# A minibinder against a helical patch of a bacterial dehydrogenase

The binder covered a patch of a bacterial dehydrogenase formed mainly by two helices and the short stretch of strand and loop that leads into one of them. A tryptophan and small alanine side chains offered nonpolar surface there, among charged glutamates and arginines.

Target sequence: MRFIAMVRANRASEAGEMPSEKLLTEMGNFNEELVRAGVMLAGEGLHPSRNGARIRYEGDKRTVIDGPFTETKELIAGFWLLQCASLEEAVEWLKRAPNPFEDGASEVEIRRVFEAEDFGEEFTPELREQEARQRAQMADKH

Starting binder, 71 residues: MSEAERELDEAERLIEGGAISDAEGLRILESFFREFQRRLDENPDDKEAVRLRLRTSRIYIRLLDRIRAAQ

Computed backbone of the complex, before any changes:
């Protein structure tokens, strides 16, 4: 099973305030623990939303909306993609993370990622094979 | 009790009792992670592998906390 863990943005991260050397060190050490345990598939911090964009889809129409975005509580500042056997395991690991905003309040949301087996009949054998080829091609880049 | 559970029980006893080095303890637990991941890759519904992987994570975390406390 795979899980995405999303760090909520706050005023400081949206203002572009950089993490301290102390926090960067602690986070690097935590990420190393995840890597050694085979739990971490990916992990990145994100730029503030002013460096981002949204694409609104309305039928055939595509509208680009440049950041910043006004509701910061709905934004993320970073994420992990985790390889765990259960949500309980993912939670046990993420409880060890340094507070992403040092002494401030922070929140990490953990959600289970869809696997091919979670889809119904509309995910046909042909589509399943296509996805498998795409995943293999992505793995071969490394 | 399965062989996998007996082996993990033995590893836990050695690690918690300090009979092996912290580095050896981490390596042993990392081998359990690989084995349980292999079982789950073959059968995602392997309930024993799910349970024992969670146990392995908890033992690993306790060992990491012990190592940090000693620094």
């Amino acid at each position: 099973m795979r899980f995405i863990a999303m760090v909520r943005a706050n005023r400081a991260s949206e203002a572009g305030e950089m993490p301290s050397e102390k926090l960067l060190t602690e986070m690097g050490n935590f990420n190393e623990e995840l890597v050694r345990a085979g739990v971490m598939l990916a992990g990145e911090g994100l730029h503030p939303s002013r460096n981002g964009a949204r694409i609104r889809y309305e039928g055939d129409k595509r509208t680009v909306i440049d950041g910043p975005f006004t509701e910061t509580k709905e934004l993320i500042a970073g994420f992990w993609l985790l390889q765990c056997a259960s949500l309980e395991e993912a939670v046990e690991w993420l409880k060890r993370a340094p507070n992403p905003f040092e002494d401030g309040a922070s929140e990490v949301e953990i959600r289970r990622v869809f696997e091919a087996e979670d889809f119904g009949e509309e995910f046909t054998p042909e589509l399943r094979e296509q996805e498998a080829r795409q995943r293999a091609q992505m793995a071969d880049k490394h | 009790m399965s062989e996998a559970e007996r082996e993990l029980d033995e590893a836990e006893r050695l690690i918690e009792g300090g009979a092996i080095s912290d580095a050896e303890g981490l390596r042993i637990l990392e081998s359990f992670f690989r084995e349980f991941q292999r079982r789950l890759d073959e059968n995602p519904d392997d309930k024993e592998a799910v349970r024992l992987r969670l146990r392995t994570s908890r033992i690993y975390i306790r060992l990491l906390d012990r190592i940090r406390a000693a620094q």

In the starting design, the binder's second helix lay across target Arg36, Ala37, Gln83 and Ala85. Its third helix ran from target Gln83 and Ala85 past Glu88, Glu89, Glu92 and Trp93 to Arg96 and Glu33. All structures, and all verdicts on whether a swap strengthened, weakened or maintained binding, came from computation and were not measured. Each design was made from the best one so far, called the template.

## Beside the target's tryptophan

The first design carried I61Y, in the binder's third helix, where Ile61 had rested against target Glu92, Trp93 and Arg96. It scored far below the template. The tyrosine still reached Trp93 and Arg96 but not Glu92. Binder Ser57 lost its hold on target Glu89 and binder Arg53 left target Ala85, while binder Phe33 gained contact with Trp93. The large, rigid ring probably did not fit without shifting the helix.

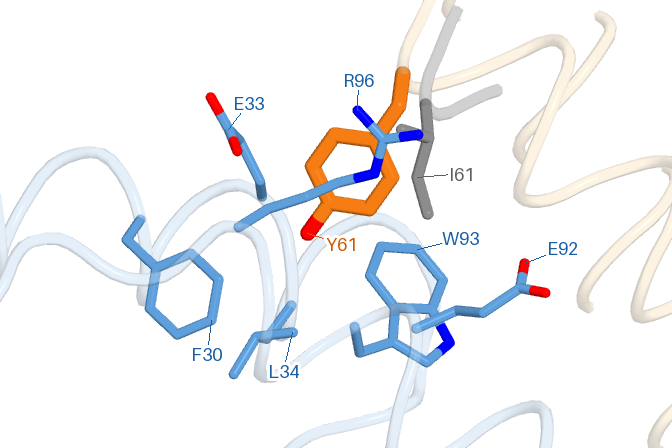
I61Y among target Glu33, Glu92, Trp93 and Arg96, with the old side chain in gray, the new one in orange and target residues in blue. Dashes in these pictures mark polar contacts in a single prediction; the discussion ignores those that don't recur across predictions.

## The edge at the target's loop

L40V and D41E were made together in the second helix. Binder Leu40 had touched Ala85 in the target's loop, whereas Asp41 had no lasting partner on the target. The pair scored above the template and was carried forward. Val40 still touched Ala85, and Glu41 stayed out of the interface. Elsewhere, binder Leu26 now met target Arg36, and binder Tyr60 met target Ala37. A shorter side chain at position 40 may have let the helices settle closer, but neither swap was tested alone, so neither can take the credit.

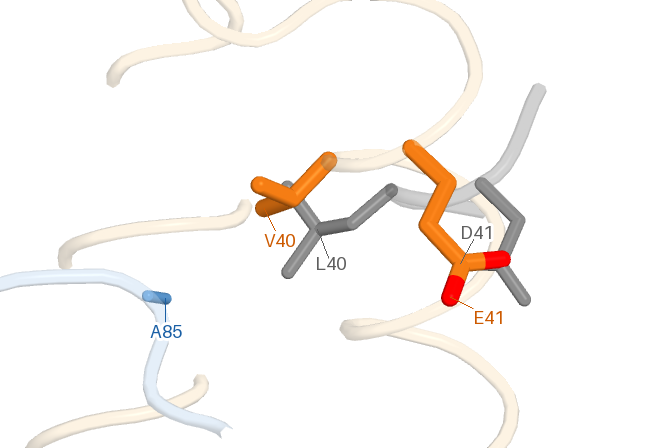
L40V and D41E, shown with target Ala85.

## The middle of the interface and the binder's loop

The next design combined F32M, at a second-helix position that did not engage the target, with I61M, at the isoleucine lying against target Glu92, Trp93 and Arg96. It scored level with the template, which was retained. Met61 reached the same target residues, although binder Ser57 and Leu64 both lost contact with Trp93. Flexible methionine could plausibly adapt to a space that tyrosine could not.

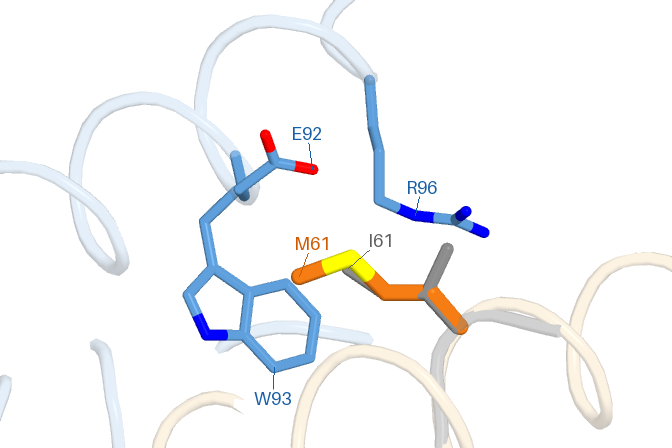
I61M with target Glu92, Trp93 and Arg96.

D45N removed a negative charge from the loop between the binder's second and third helices, where Asp45 made no regular contact with the target. The score was essentially unchanged, and the swap was not kept. Asn45 also stayed clear of the target. Binder Val40 slipped away from target Ala85, which suggests that this contact mattered little by itself.

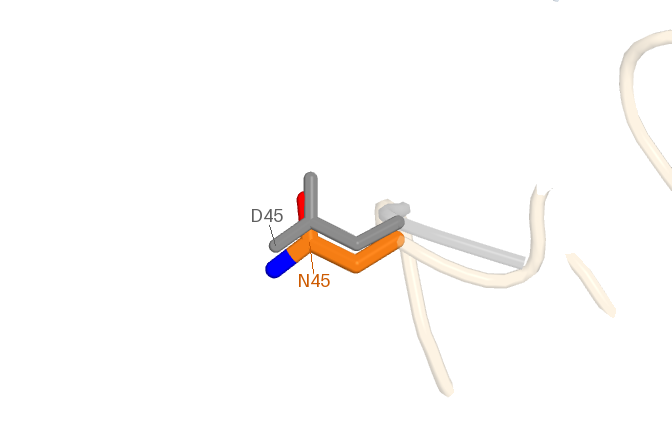
D45N, with no target residue near enough to be drawn.

## Charges along the third helix

R58K and R68F replaced two binder arginines at once. In the template, Arg58 formed salt bridges with target Glu88 and Glu92, while Arg68 paired with target Glu33 and lay near the like charge of target Arg96. This design fell far below the template. The binder could no longer be placed reliably on the target, so its new contacts were unknown. Phenylalanine cannot form a salt bridge, and lysine may span neighboring glutamates less well than arginine does. Either swap, or both, could have been responsible.

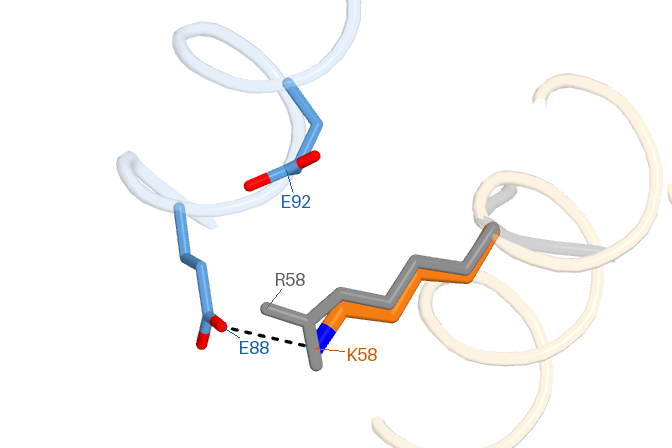
R58K with target Glu88 and Glu92.

## The second helix near target Arg36

A23E put an acidic side chain early in the binder's second helix, where alanine had made no persistent contact with the target. The design scored above the template and replaced it, so later designs carried A23E, L40V and D41E. Glu23 formed a salt bridge with target Arg36, which was already paired with binder Glu30. The longer, negatively charged side chain probably helped by reaching a positive charge that alanine could not use, without displacing any existing contact.

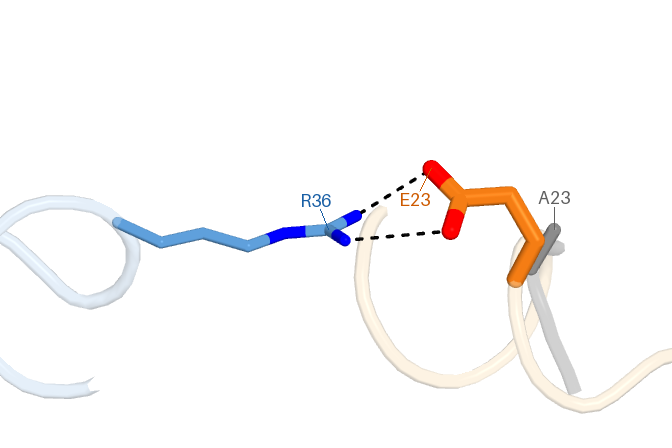
A23E with target Arg36.

## Between target Glu89 and Trp93

Binder Ser57, in the third helix, sat against target Glu89 and Trp93 and hydrogen-bonded to both. With S57V, the design scored about the same as the template and was not adopted. Valine touched both residues but had no hydroxyl for the hydrogen bonds. Binder Arg53 also lost its hydrogen bond to the backbone of target Gln83, and binder Val50 and Ile61 parted from target Ala85 and Trp93, respectively. Added nonpolar contact at position 57 may have offset these losses.

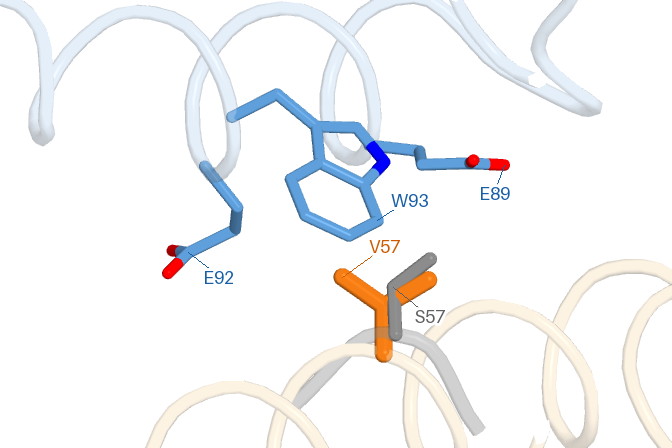
S57V with target Glu89, Glu92 and Trp93.

S57I exchanged the same hydrogen-bonding serine for isoleucine. The result was a score far below the template's. Ile57 touched target Glu89 and Trp93, and the contacts lost were the same as with valine, so the contacts alone do not explain the difference. Isoleucine is one carbon larger, and it may have exceeded the room available between binder and target.

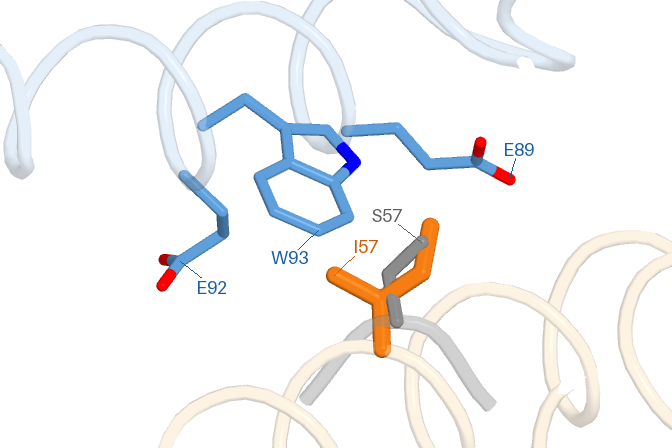
S57I with target Glu89, Glu92 and Trp93.

## The edge at target Glu33

R68K changed the binder arginine that paired with target Glu33 close to target Arg96. It scored on a par with the template, which stayed in place. Lysine kept both the salt bridge and the proximity to Arg96, suggesting that either positive side chain could serve here. This fitted the idea that losing the charge had hurt the design with R58K and R68F, though it did not prove it.

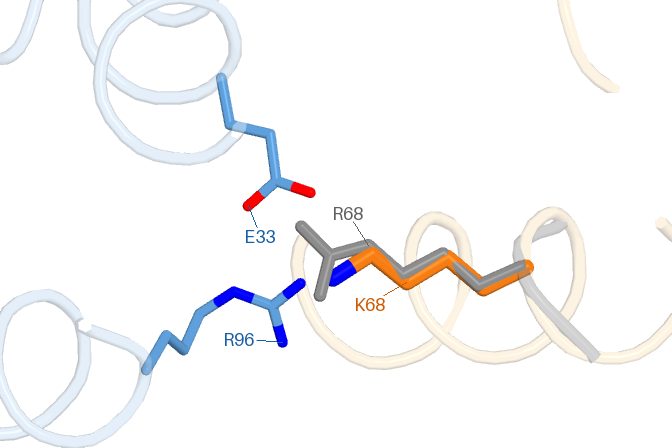
R68K with target Glu33 and Arg96.

## Outlying positions and the serine site

E10R reversed a charge in the binder's first helix, at a glutamate that did not engage the target. The score held roughly steady, and the template was unchanged. Arg10 found no target partner either, presumably because this helix lay away from the interface.

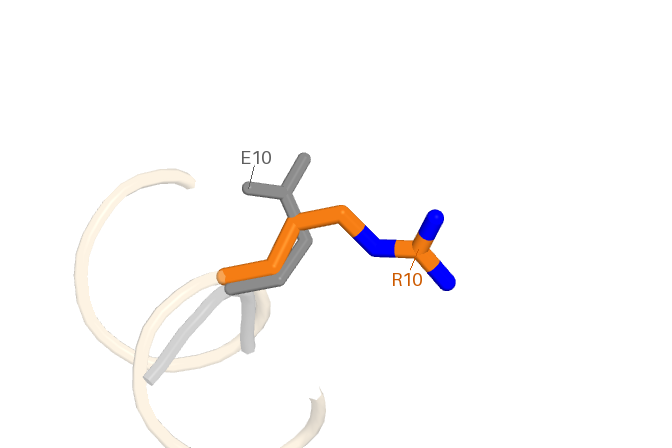
E10R, with no target residue within drawing range.

R55K altered a third-helix arginine that, unlike its binder neighbor Leu54, had no stable contact with the target. This design scored even with the template and was set aside. Lys55 remained outside the interface and preserved the charge, so the target probably faced much the same surface.

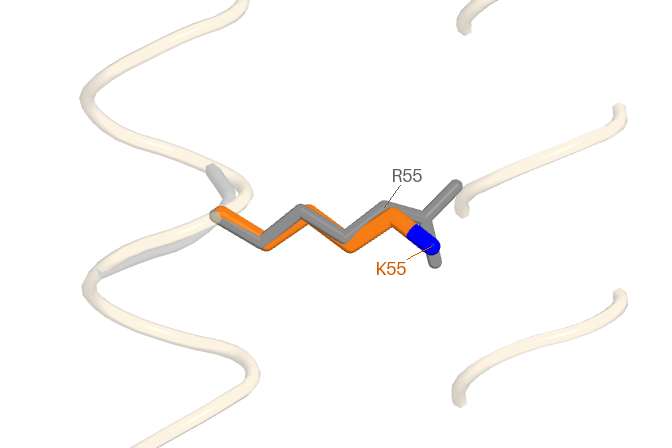
R55K, with no target residue close enough to appear.

D45N and S57V were then combined, changing both the binder's loop aspartate, which was free of the target, and the serine bonded to target Glu89 and Trp93. Together they scored about level with the template and were not kept. Asn45 made no lasting contact, while Val57 touched Glu89 and Trp93 without hydrogen bonds. Binder Val50, Arg53 and Ile61 lost the same contacts as with S57V alone. The two swaps appeared to have little influence on each other.

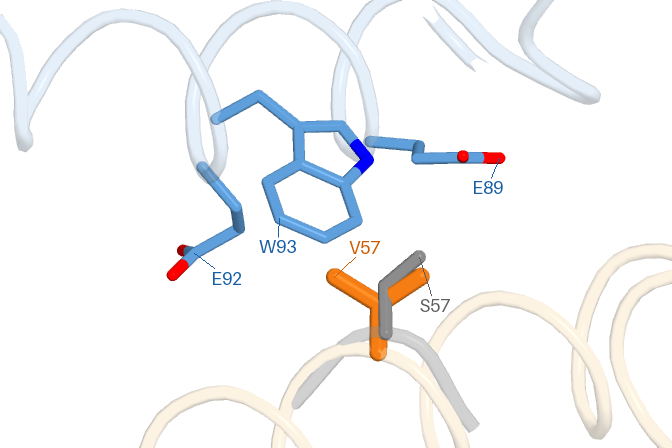
S57V in the combined design, with target Glu89, Glu92 and Trp93.

In the binder's first helix, E7R replaced a glutamate that had no partner on the target. The design scored neither clearly above nor below the template, which remained in use. Arg7 also stayed out of the interface. As at position 10, the charge seemed too remote to affect predicted binding.

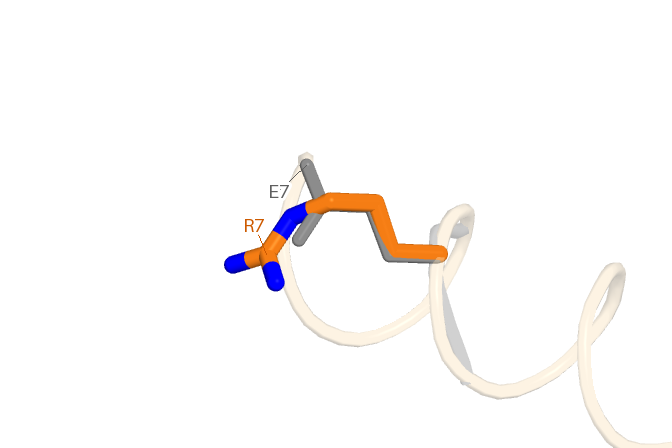
E7R, with no target residue near enough to show.

## Across the target's two helices

L64Q placed a polar side chain in the third helix, where binder Leu64 had nestled against target Glu33, Trp93 and Arg96. It scored far below the template. Gln64 still touched Glu33 and Trp93 but lost Arg96. Leucine likely suited this site because it could cover the tryptophan ring and the hydrocarbon stems of the charged residues. An amide in its place would have to shed water, and it gained no hydrogen bond to the target in return.

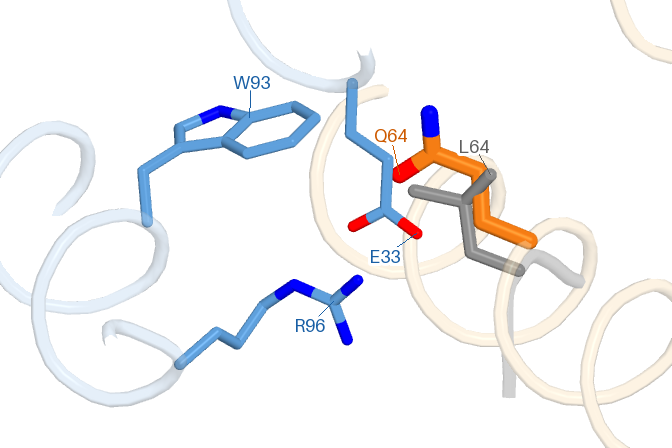
L64Q with target Glu33, Trp93 and Arg96.

E30V changed the second-helix glutamate that both leaned on target Arg36 and formed a salt bridge with it. The score dropped far below that of the template. Valine kept the contact but could not pair with the charge, and the lost salt bridge was the likeliest cause, even with binder Glu23 still present. Valine's weaker preference for helices may have added to the cost.

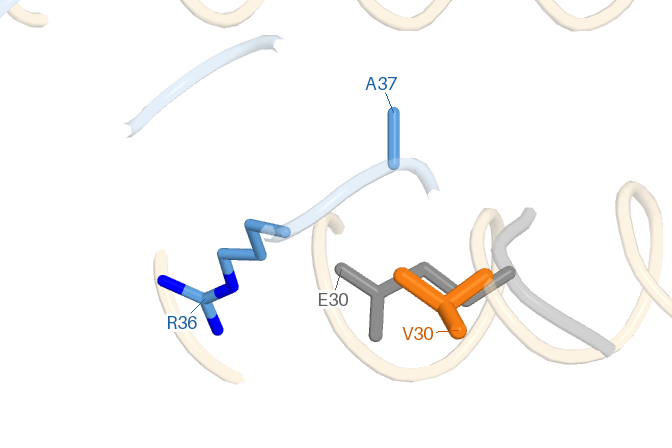
E30V with target Arg36 and Ala37.

One position along, S31G removed the side chain of a binder serine that had no consistent contact with the target. This design roughly matched the template's score and was not carried forward. Gly31 made no contact either. Glycine can loosen a helix, but no such cost was evident in the prediction.

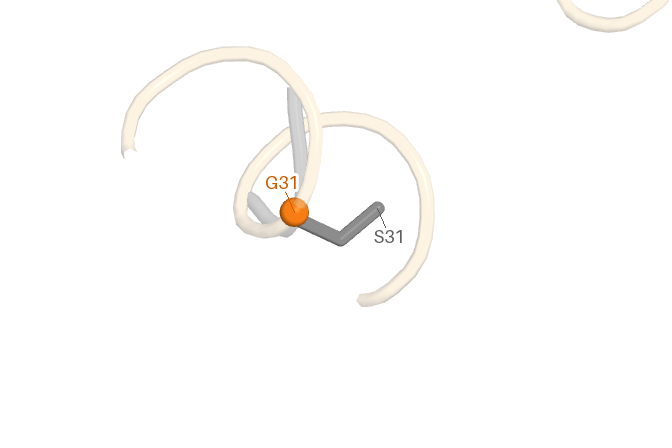
S31G, with no target residue close enough to be drawn.

I61Q put glutamine in place of the binder isoleucine that touched target Glu92, Trp93 and Arg96. It scored about the same as the template, which was kept. Gln61 met Trp93 and Arg96 but not Glu92, and binder Ser57 lost its hydrogen bond to target Glu89 and its close fit against Trp93. Taken with methionine and tyrosine, this suggested that position 61 was more sensitive to bulk and rigidity than to polarity, whereas position 64 had not tolerated glutamine.

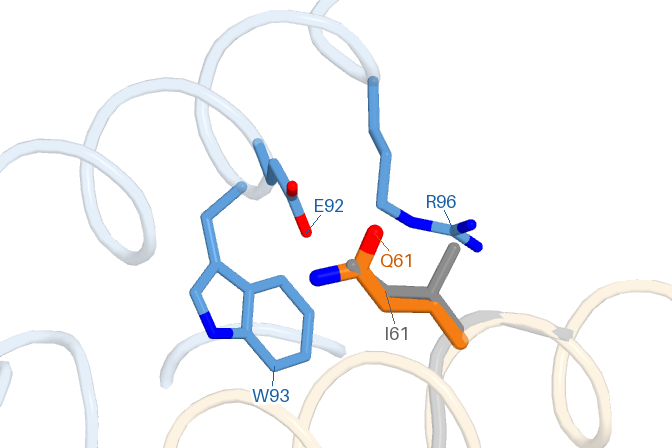
I61Q with target Glu92, Trp93 and Arg96.

## The whole interface

The best design carried A23E, L40V and D41E. It scored far above the starting binder, and its interface was predicted with confidence.

Final sequence: MSEAERELDEAERLIEGGAISDEEGLRILESFFREFQRRVEENPDDKEAVRLRLRTSRIYIRLLDRIRAAQ

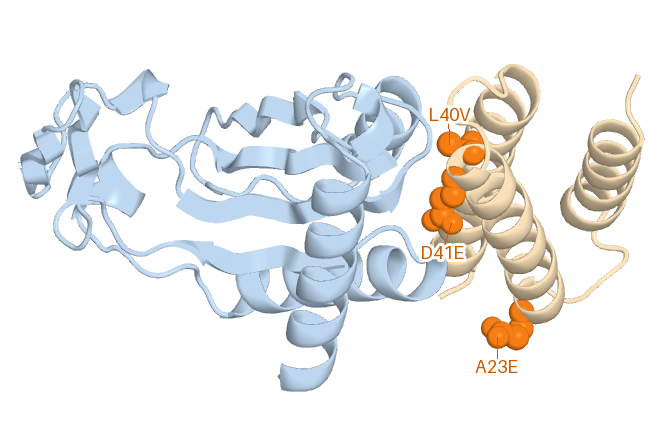
The final complex, with the target in pale blue, the binder in pale orange and the side chains changed by A23E, L40V and D41E as orange spheres.

The predictions favored a binder that covered target Trp93 closely and met the surrounding charges with opposite ones. On the second helix, that meant glutamates at binder positions 23 and 30, both paired with target Arg36. Binder Leu26, Phe33, Gln37 and Val40 completed that face, with Val40 favored only as tested, alongside Glu41. On the third helix, binder Arg53 paired with target Glu89, binder Arg58 with target Glu88 and Glu92, and binder Asp65 with target Arg96, though none of these was varied alone. At binder position 68, either arginine or lysine served opposite target Glu33.

Around the tryptophan, next to binder Tyr60, the predictions favored nonpolar leucine at binder position 64, a small residue such as serine or valine at 57, and a medium-sized one such as isoleucine, methionine or glutamine at 61. Single swaps that stayed outside the interface made little difference. The changes to avoid, by these predictions, were tyrosine at 61, isoleucine at 57, glutamine at 64, valine in place of the glutamate at 30, and the combination of R58K with R68F.